Researcher: The target is a protein tyrosine phosphatase from Oopsacas minuta, possibly a single domain of it: MASAISDFFRKKRSTQLWDAAEIYDNKLYYGGGYAADNLKELKAHKVTHIMNVADDVPNYHPNEFTYINLRVRDMGQDEGISRVFDQAFEKLDEIMKQDDARVLVHCAAGRNRSATITIAYVMHRDGIQLDKALKMVTTKRRVFIMRDNRTQLLQYEKKLYGKNTLKAEAFLVT

The starting design is a 70-residue minibinder: SNKKPNDLNGEERAIFRAAIGIYVEAKMAHIEQGTPLAELQAVKRKKEDVLRDKLGMSDATIRKVMAQFD

Co-folded model of the target and the binder:
């Protein structure tokens, strides 16, 4: 009985080793620390670059990949995630132009910081507003965008398009 | 004392992530599946106790942290 329960938890953990979402086919994956740590799956998906958005997650495979470290703090402790948008989007645009380059954009849980960068990048790259960018990402992976980062996305949408398609409450509906 | 999330060492950060992760899952279950509000509030209280008692966060810091999920 106890060993069957222990095996269930072990098996459940192993079935969640690669939970990254493919946002742009063969180019951009978005996820959390489990995906960033999974060397086998990173290699199988031909990832070459890792954009580590987090200040609190190490570069797990520093000799295997090209790292871009943004060092964004979580839980409202950062000056504002939009401070890294120009750097992040310039690097992502460079990667998108290279035929053999593929990037994982990640943080710790893969729900807030890396999700925010990914959604903002979709608005930047595809020229679509926040409602469509959010839907595109959430159909592929669950997000939980925290209040400060919701504010940053709404401000970025207004900067790009002069108006908002969402209010802050819409981020709490799936 | 009044530790903030940025002051946590590696072990403390792991405790923090676990507590927050449990709360986030409970909140998503409430939003997506309609689990009772009382269950969410009980989880919230338990995880706030972890932040206070194990990590040394003040009530003001805990309030700021938890406000990010509203």
């Amino acid at each position: 009985m106890a060993s069957a329960i222990s095996d269930f938890f072990r098996k459940k953990r192993s079935t969640q080793l690669w939970d990254a979402a493919e946002i742009y086919d063969n180019k951009l994956y978005y996820g959390g620390g489990y995906a960033a740590d999974n060397l086998k799956e990173l290699k199988a998906h031909k990832v070459t670059h890792i954009m580590n958005v987090a200040d609190d997650v190490p570069n797990y495979h520093p000799n295997e990949f090209t790292y871009i470290n943004l060092r964004v703090r979580d839980m409202g402790q950062d000056e504002g995630i939009s401070r890294v948008f120009d750097q992040a989007f310039e690097k992502l645009d460079e990667i998108m132009k290279q035929d053999d380059a593929r990037v994982l954009v990640h943080c710790a849980a893969g729900r807030n910081r890396s999700a925010t960068i990914t959604i903002a990048y979709v608005m930047h790259r595809d020229g679509i507003q926040l409602d469509k960018a959010l839907k595109m990402v959430t159909t592929k992976r669950r997000v939980f965008i925290m209040r400060d980062n919701r504010t940053q996305l709404l401000q970025y949408e207004k900067k790009l398009y002069g108006k908002n398609t969402l209010k802050a409450e819409a981020f709490l509906v799936t | 004392s009044n530790k903030k999330p940025n002051d946590l060492n590696g072990e403390e950060r792991a405790i923090f992530r676990a507590a927050i992760g449990i709360y986030v899952e409970a909140k998503m279950a409430h939003i997506e599946q309609g689990t009772p509000l009382a269950e969410l509030q009980a989880v919230k209280r338990k995880k706030e106790d972890v932040l206070r008692d194990k990590l040394g966060m003040s009530d003001a810091t805990i309030r700021k942290v938890m406000a990010q999920f509203d």

Where does it sit?

Modeller: Mostly on target loops that carry D56, M75, Q77, R111, R142, F144 and M146, and beside helical residues R147, D148, R150 and L172. The binder reaches them with its first and third helices and both ends of its chain. All the structures and outcomes here are computed predictions, and no binding has been measured.

Researcher: With the starting design as the baseline, what does E25T in the first helix do?

Modeller: It is predicted to be harmful. The binder's E25 forms salt bridges with the target's R111 and R142, which a short, neutral threonine cannot do. But this candidate has no reliable placement on the target, so its contacts cannot tell us whether the lost charge is the cause.

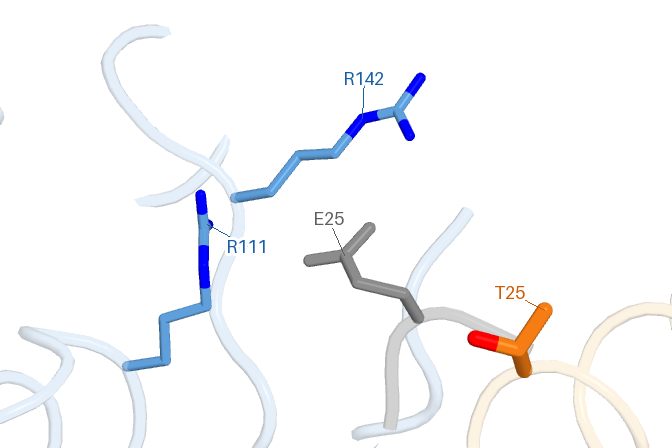
E25T near the target's R111 and R142, with the old side chain in gray, the new one in orange and target residues in blue. Throughout, dashed lines are the polar contacts of just the one model drawn; the text counts only contacts that most of the models share.

Researcher: What about Q68N, in the third helix?

Modeller: Q68N is predicted to impair binding. The binder's Q68 nestles against the target's M75, G76, M146 and D148, hydrogen bonds to D148, and uses its backbone to bond with R147 and R150. Asparagine keeps the amide but is a carbon shorter, so it may fall short of its partners. That is only an inference, as the bound arrangement is again uncertain.

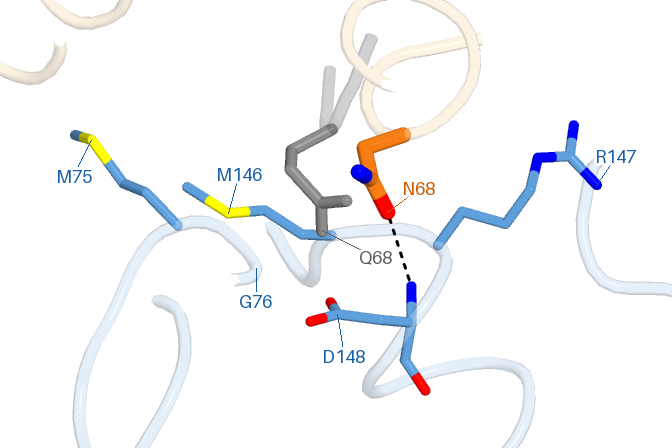
Q68N with the target's M75, G76, M146, R147 and D148.

Researcher: And A67F, next door?

Modeller: That one is predicted to be harmless, with no real gain. Alanine only grazes the target's R147, while the phenyl ring rests against it. Elsewhere the binder's P5 gains a backbone hydrogen bond to the target's Q77, and M28 and E32 gain packing against target arginines, but binder N6 and R13 lose their contacts. These shifts may cancel out, and A67 stays.

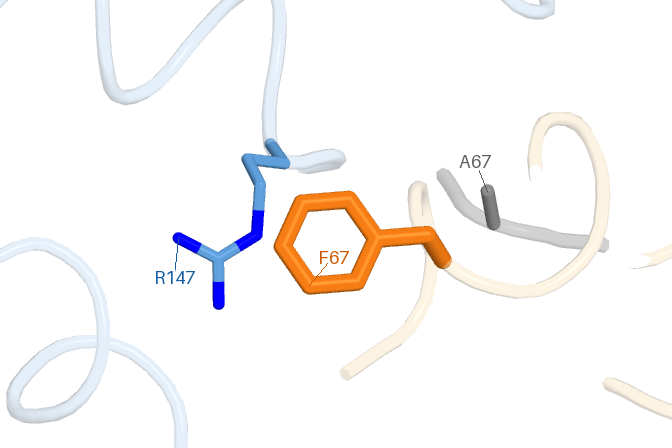
A67F beside the target's R147.

Researcher: Does an acid at the same position, A67D, behave differently?

Modeller: Predicted binding is again about the same. Aspartate might be expected to pair with the target's R147, but it bonds to it only through the backbone, and the binder's N6 loses touch with the target's R73. Position 67 seems to accept quite different side chains without profiting from them. The baseline is unchanged.

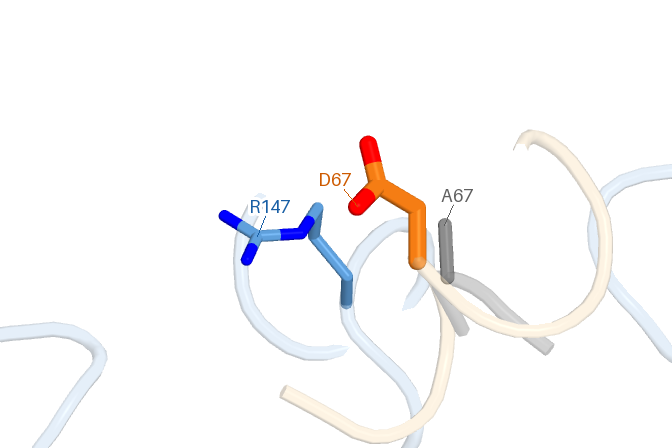
A67D beside the target's R147.

Researcher: What happens with V65I, also in the third helix?

Modeller: The candidate is predicted to bind more tightly, and it becomes the baseline. The contacts do not explain why: both valine and isoleucine merely brush the target's M75, and the binder's N6 loses its contact with the target's Q77. The extra carbon might improve packing within the binder, but that is conjecture.

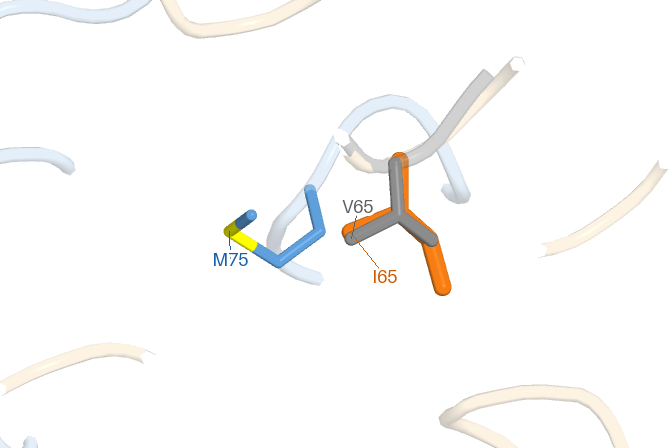
V65I near the target's M75.

Researcher: How does K4Y fare, in the loop at the binder's N-terminus?

Modeller: It is predicted to be harmful, so K4 stays. The edit exchanges a flexible, positive side chain for an aromatic one, yet either makes only glancing contact with the target's Q77. Nothing at the interface accounts for the decline.

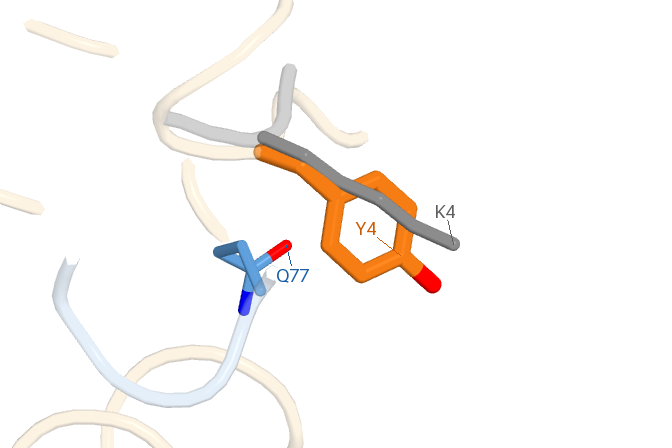
K4Y near the target's Q77.

Researcher: And R17N, in the first helix?

Modeller: This candidate is predicted to bind more weakly. The binder's R17 holds the target's D56 through both a salt bridge and a hydrogen bond to its backbone. Asparagine scarcely reaches D56, and the binder's R13, a turn away, loses its contact there too. This acidic loop probably needs the length and positive charge of arginine, which we keep.

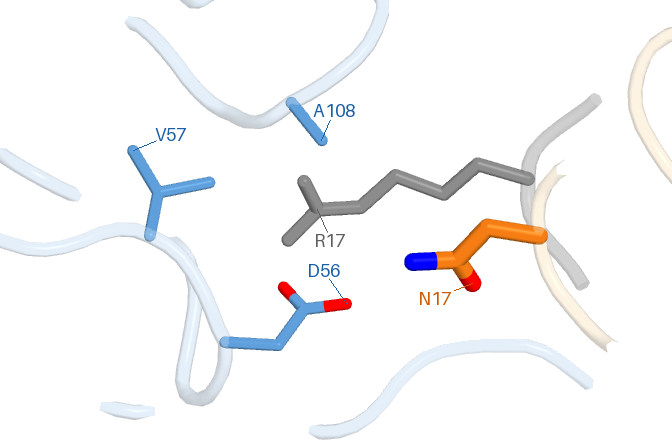
R17N with the target's D56, V57 and A108.

Researcher: What does N6S do in the N-terminal loop?

Modeller: N6S is predicted to be helpful and joins V65I in the baseline. Asparagine lies against the target's R73, whereas the smaller serine hardly meets it. With no new contact to explain the gain, I can only suggest that a small polar residue suits this loop better.

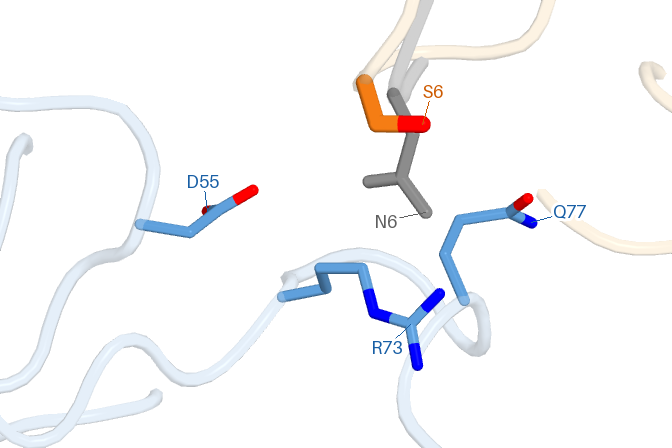
N6S with the target's D55, R73 and Q77.

Researcher: What about F69M, at the end of the third helix?

Modeller: It is predicted to improve binding, so it is carried forward too. Methionine occupies the same hydrophobic patch as phenylalanine, made of the target's M75, F144 and M146. Its flexible chain may fit that surface more comfortably than a rigid ring. Meanwhile the binder's E32 comes up against the target's T174, and binder I65 draws away from target M75, so the benefit may not be purely local.

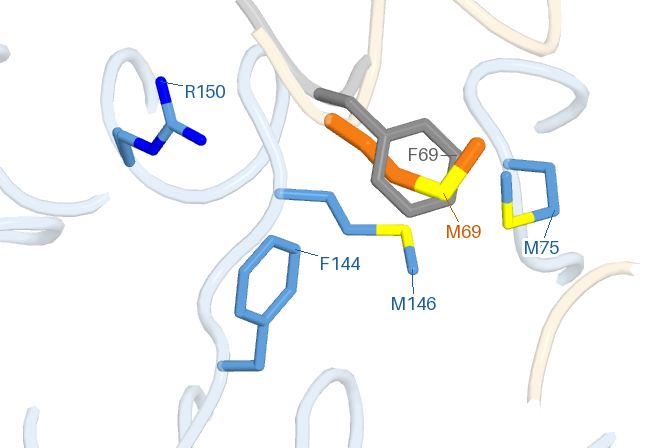
F69M with the target's M75, F144, M146 and R150.

Researcher: And E32Y, toward the end of the first helix?

Modeller: Here the edit is predicted to impair binding. The binder's E32 forms a salt bridge with the target's R142 and touches T174. Tyrosine lies against both and hydrogen bonds to the backbone of the target's L172, while the binder's M28 gains contact with target R111. Those additions apparently do not make up for the lost charge pair, and E32 stays.

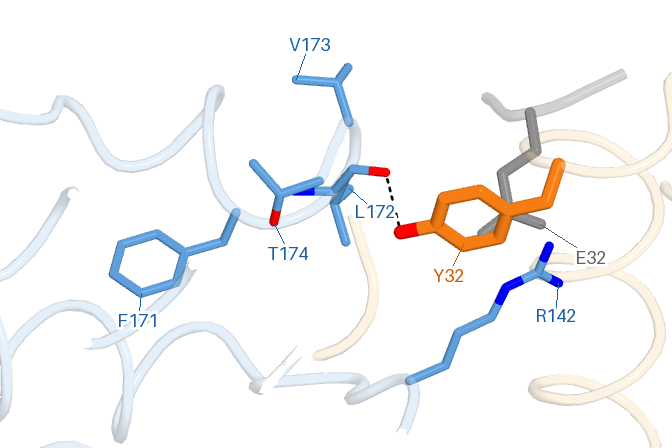
E32Y with the target's R142, F171, L172, V173 and T174.

Researcher: What does its neighbour give with I31L?

Modeller: No appreciable change in predicted binding. Both side chains rest on the target's L172. They have the same size and differ in branching, so this hydrophobic contact seems indifferent to the exact shape. The baseline keeps I31.

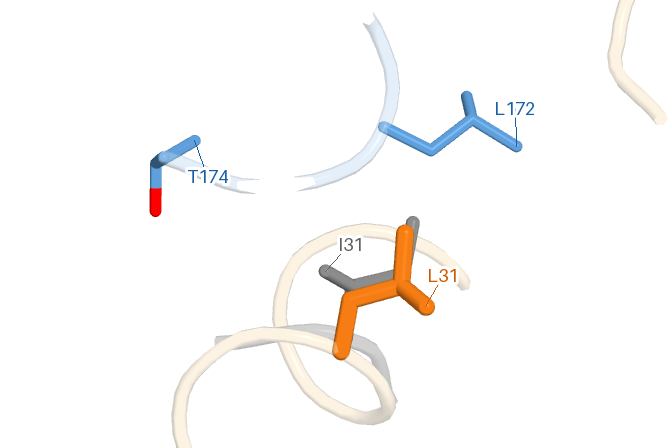
I31L with the target's L172 and T174.

Researcher: How about V43I, in the second helix?

Modeller: It is predicted to be harmless, and it is not adopted. Neither residue makes lasting contact with the target. Farther off, the binder's R13 gains a salt bridge to the target's D56, while binder E25 loses its bridge to target R111, with no net effect.

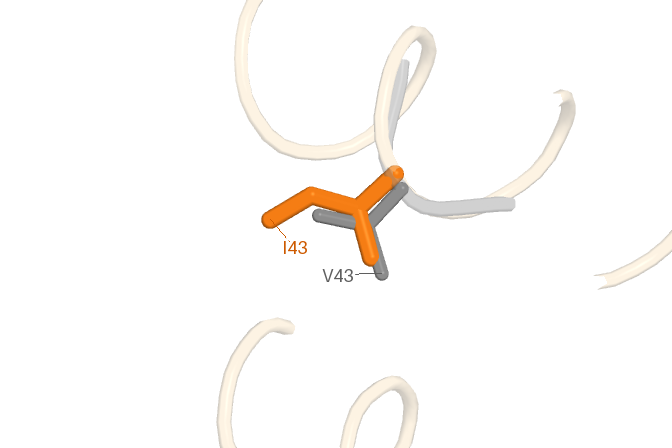
V43I, with no target residue close enough to be drawn.

Researcher: And M28L, back in the first helix?

Modeller: Predicted binding holds roughly steady. Like methionine, leucine sits against the target's R142 and F144, although the binder's E32 slips off the target's T174. Either nonpolar side chain seems able to cover this spot, and M28 remains.

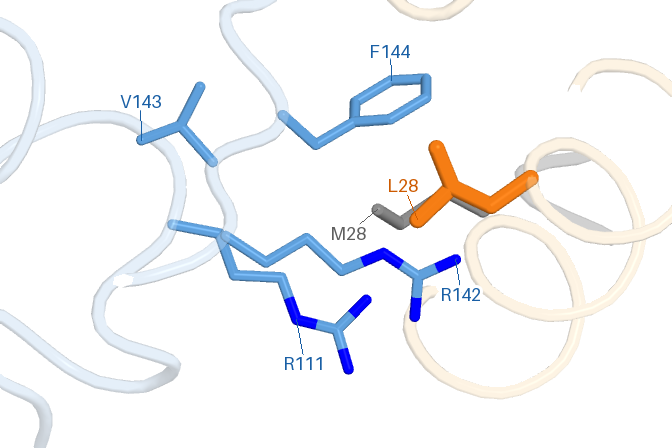
M28L with the target's R111, R142, V143 and F144.

Researcher: What comes of K27N?

Modeller: The candidate is predicted to bind more weakly, so the lysine stays. Both residues touch the target's F144, which leaves the cause open. Lysine's long hydrocarbon stem and positive tip may suit an aromatic ring better than a short amide does, and asparagine is also less favorable in a helix.

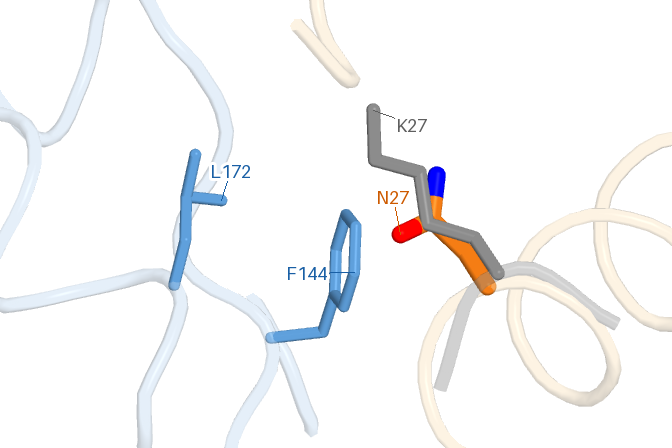
K27N with the target's F144 and L172.

Researcher: What does E25W do?

Modeller: It is predicted to be harmless, though no better than the baseline, which keeps E25. The salt bridges to the target's R111 and R142 disappear, and tryptophan finds no stable contact in their place. So those bridges look dispensable here, and their loss alone is a poor explanation for E25T. Threonine's weaker preference for helices could matter, as could the three edits adopted since that candidate.

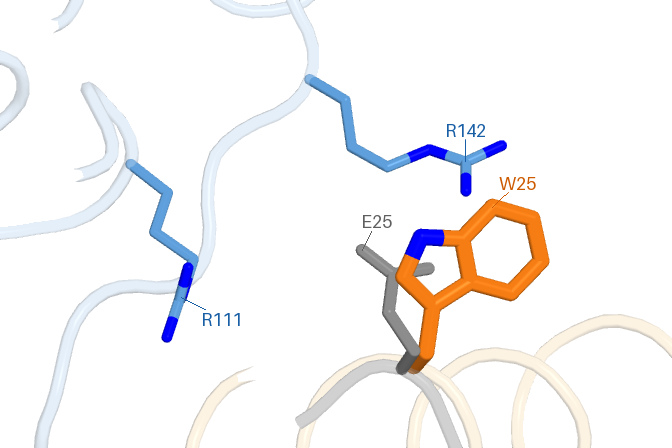
E25W with the target's R111 and R142.

Researcher: And R13K, early in the first helix?

Modeller: Predicted binding is essentially unchanged, and R13 is retained. Arginine leans on the target's D56, while lysine keeps the charge but only skims it. That contact appears to be secondary, presumably because the binder's R17 supplies the salt bridge.

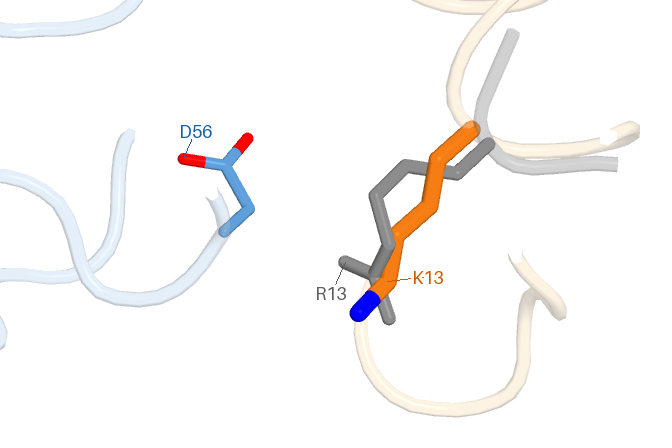
R13K near the target's D56.

Researcher: Which design comes out best overall?

Modeller: The one carrying N6S/V65I/F69M. It is predicted to bind far more tightly than the starting design, and its interface is modelled with confidence. Its sequence is: SNKKPSDLNGEERAIFRAAIGIYVEAKMAHIEQGTPLAELQAVKRKKEDVLRDKLGMSDATIRKIMAQMD

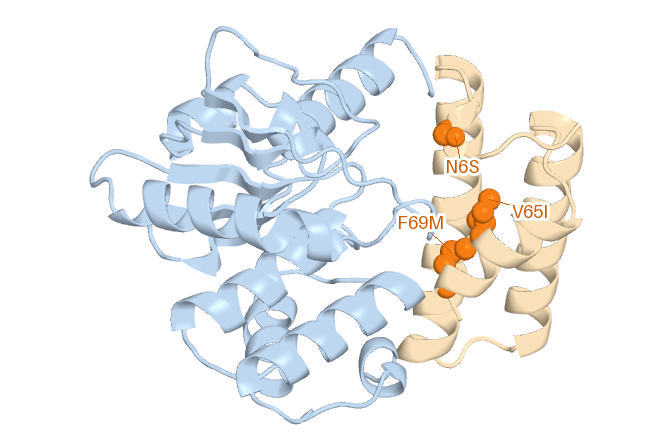
The whole final complex, with the target in pale blue, the binder in pale orange and the side chains that differ from the start as orange spheres.

Researcher: So what does this target want from a binder?

Modeller: The predictions favor nonpolar cover over the target's M75, F144 and M146, with charged and polar partners around it. On the binder, methionine is preferred to phenylalanine at 69, and either methionine or leucine serves at 28. Binder F16, I20 and V24 also line this surface, though no edit tests them. At 31, isoleucine or leucine suits the target's L172.

Among the binder's polar positions, the predictions favor arginine at 17 for the target's D56, glutamate at 32 for its R142, glutamine at 68 for the region around its D148, and lysine at 27 beside its F144. They also prefer serine at 6 and isoleucine at 65, for reasons the contacts leave unclear. Binder positions 13, 43 and 67 tolerate the edits tried, and 25 accepts tryptophan despite losing its salt bridges.

The predictions argue against shortening the binder's R17, K27 or Q68 to asparagine, placing threonine at 25, or putting tyrosine at 4 or 32. Added contact is no guarantee of better predicted binding, and the edits they reward here are modest adjustments of size and shape.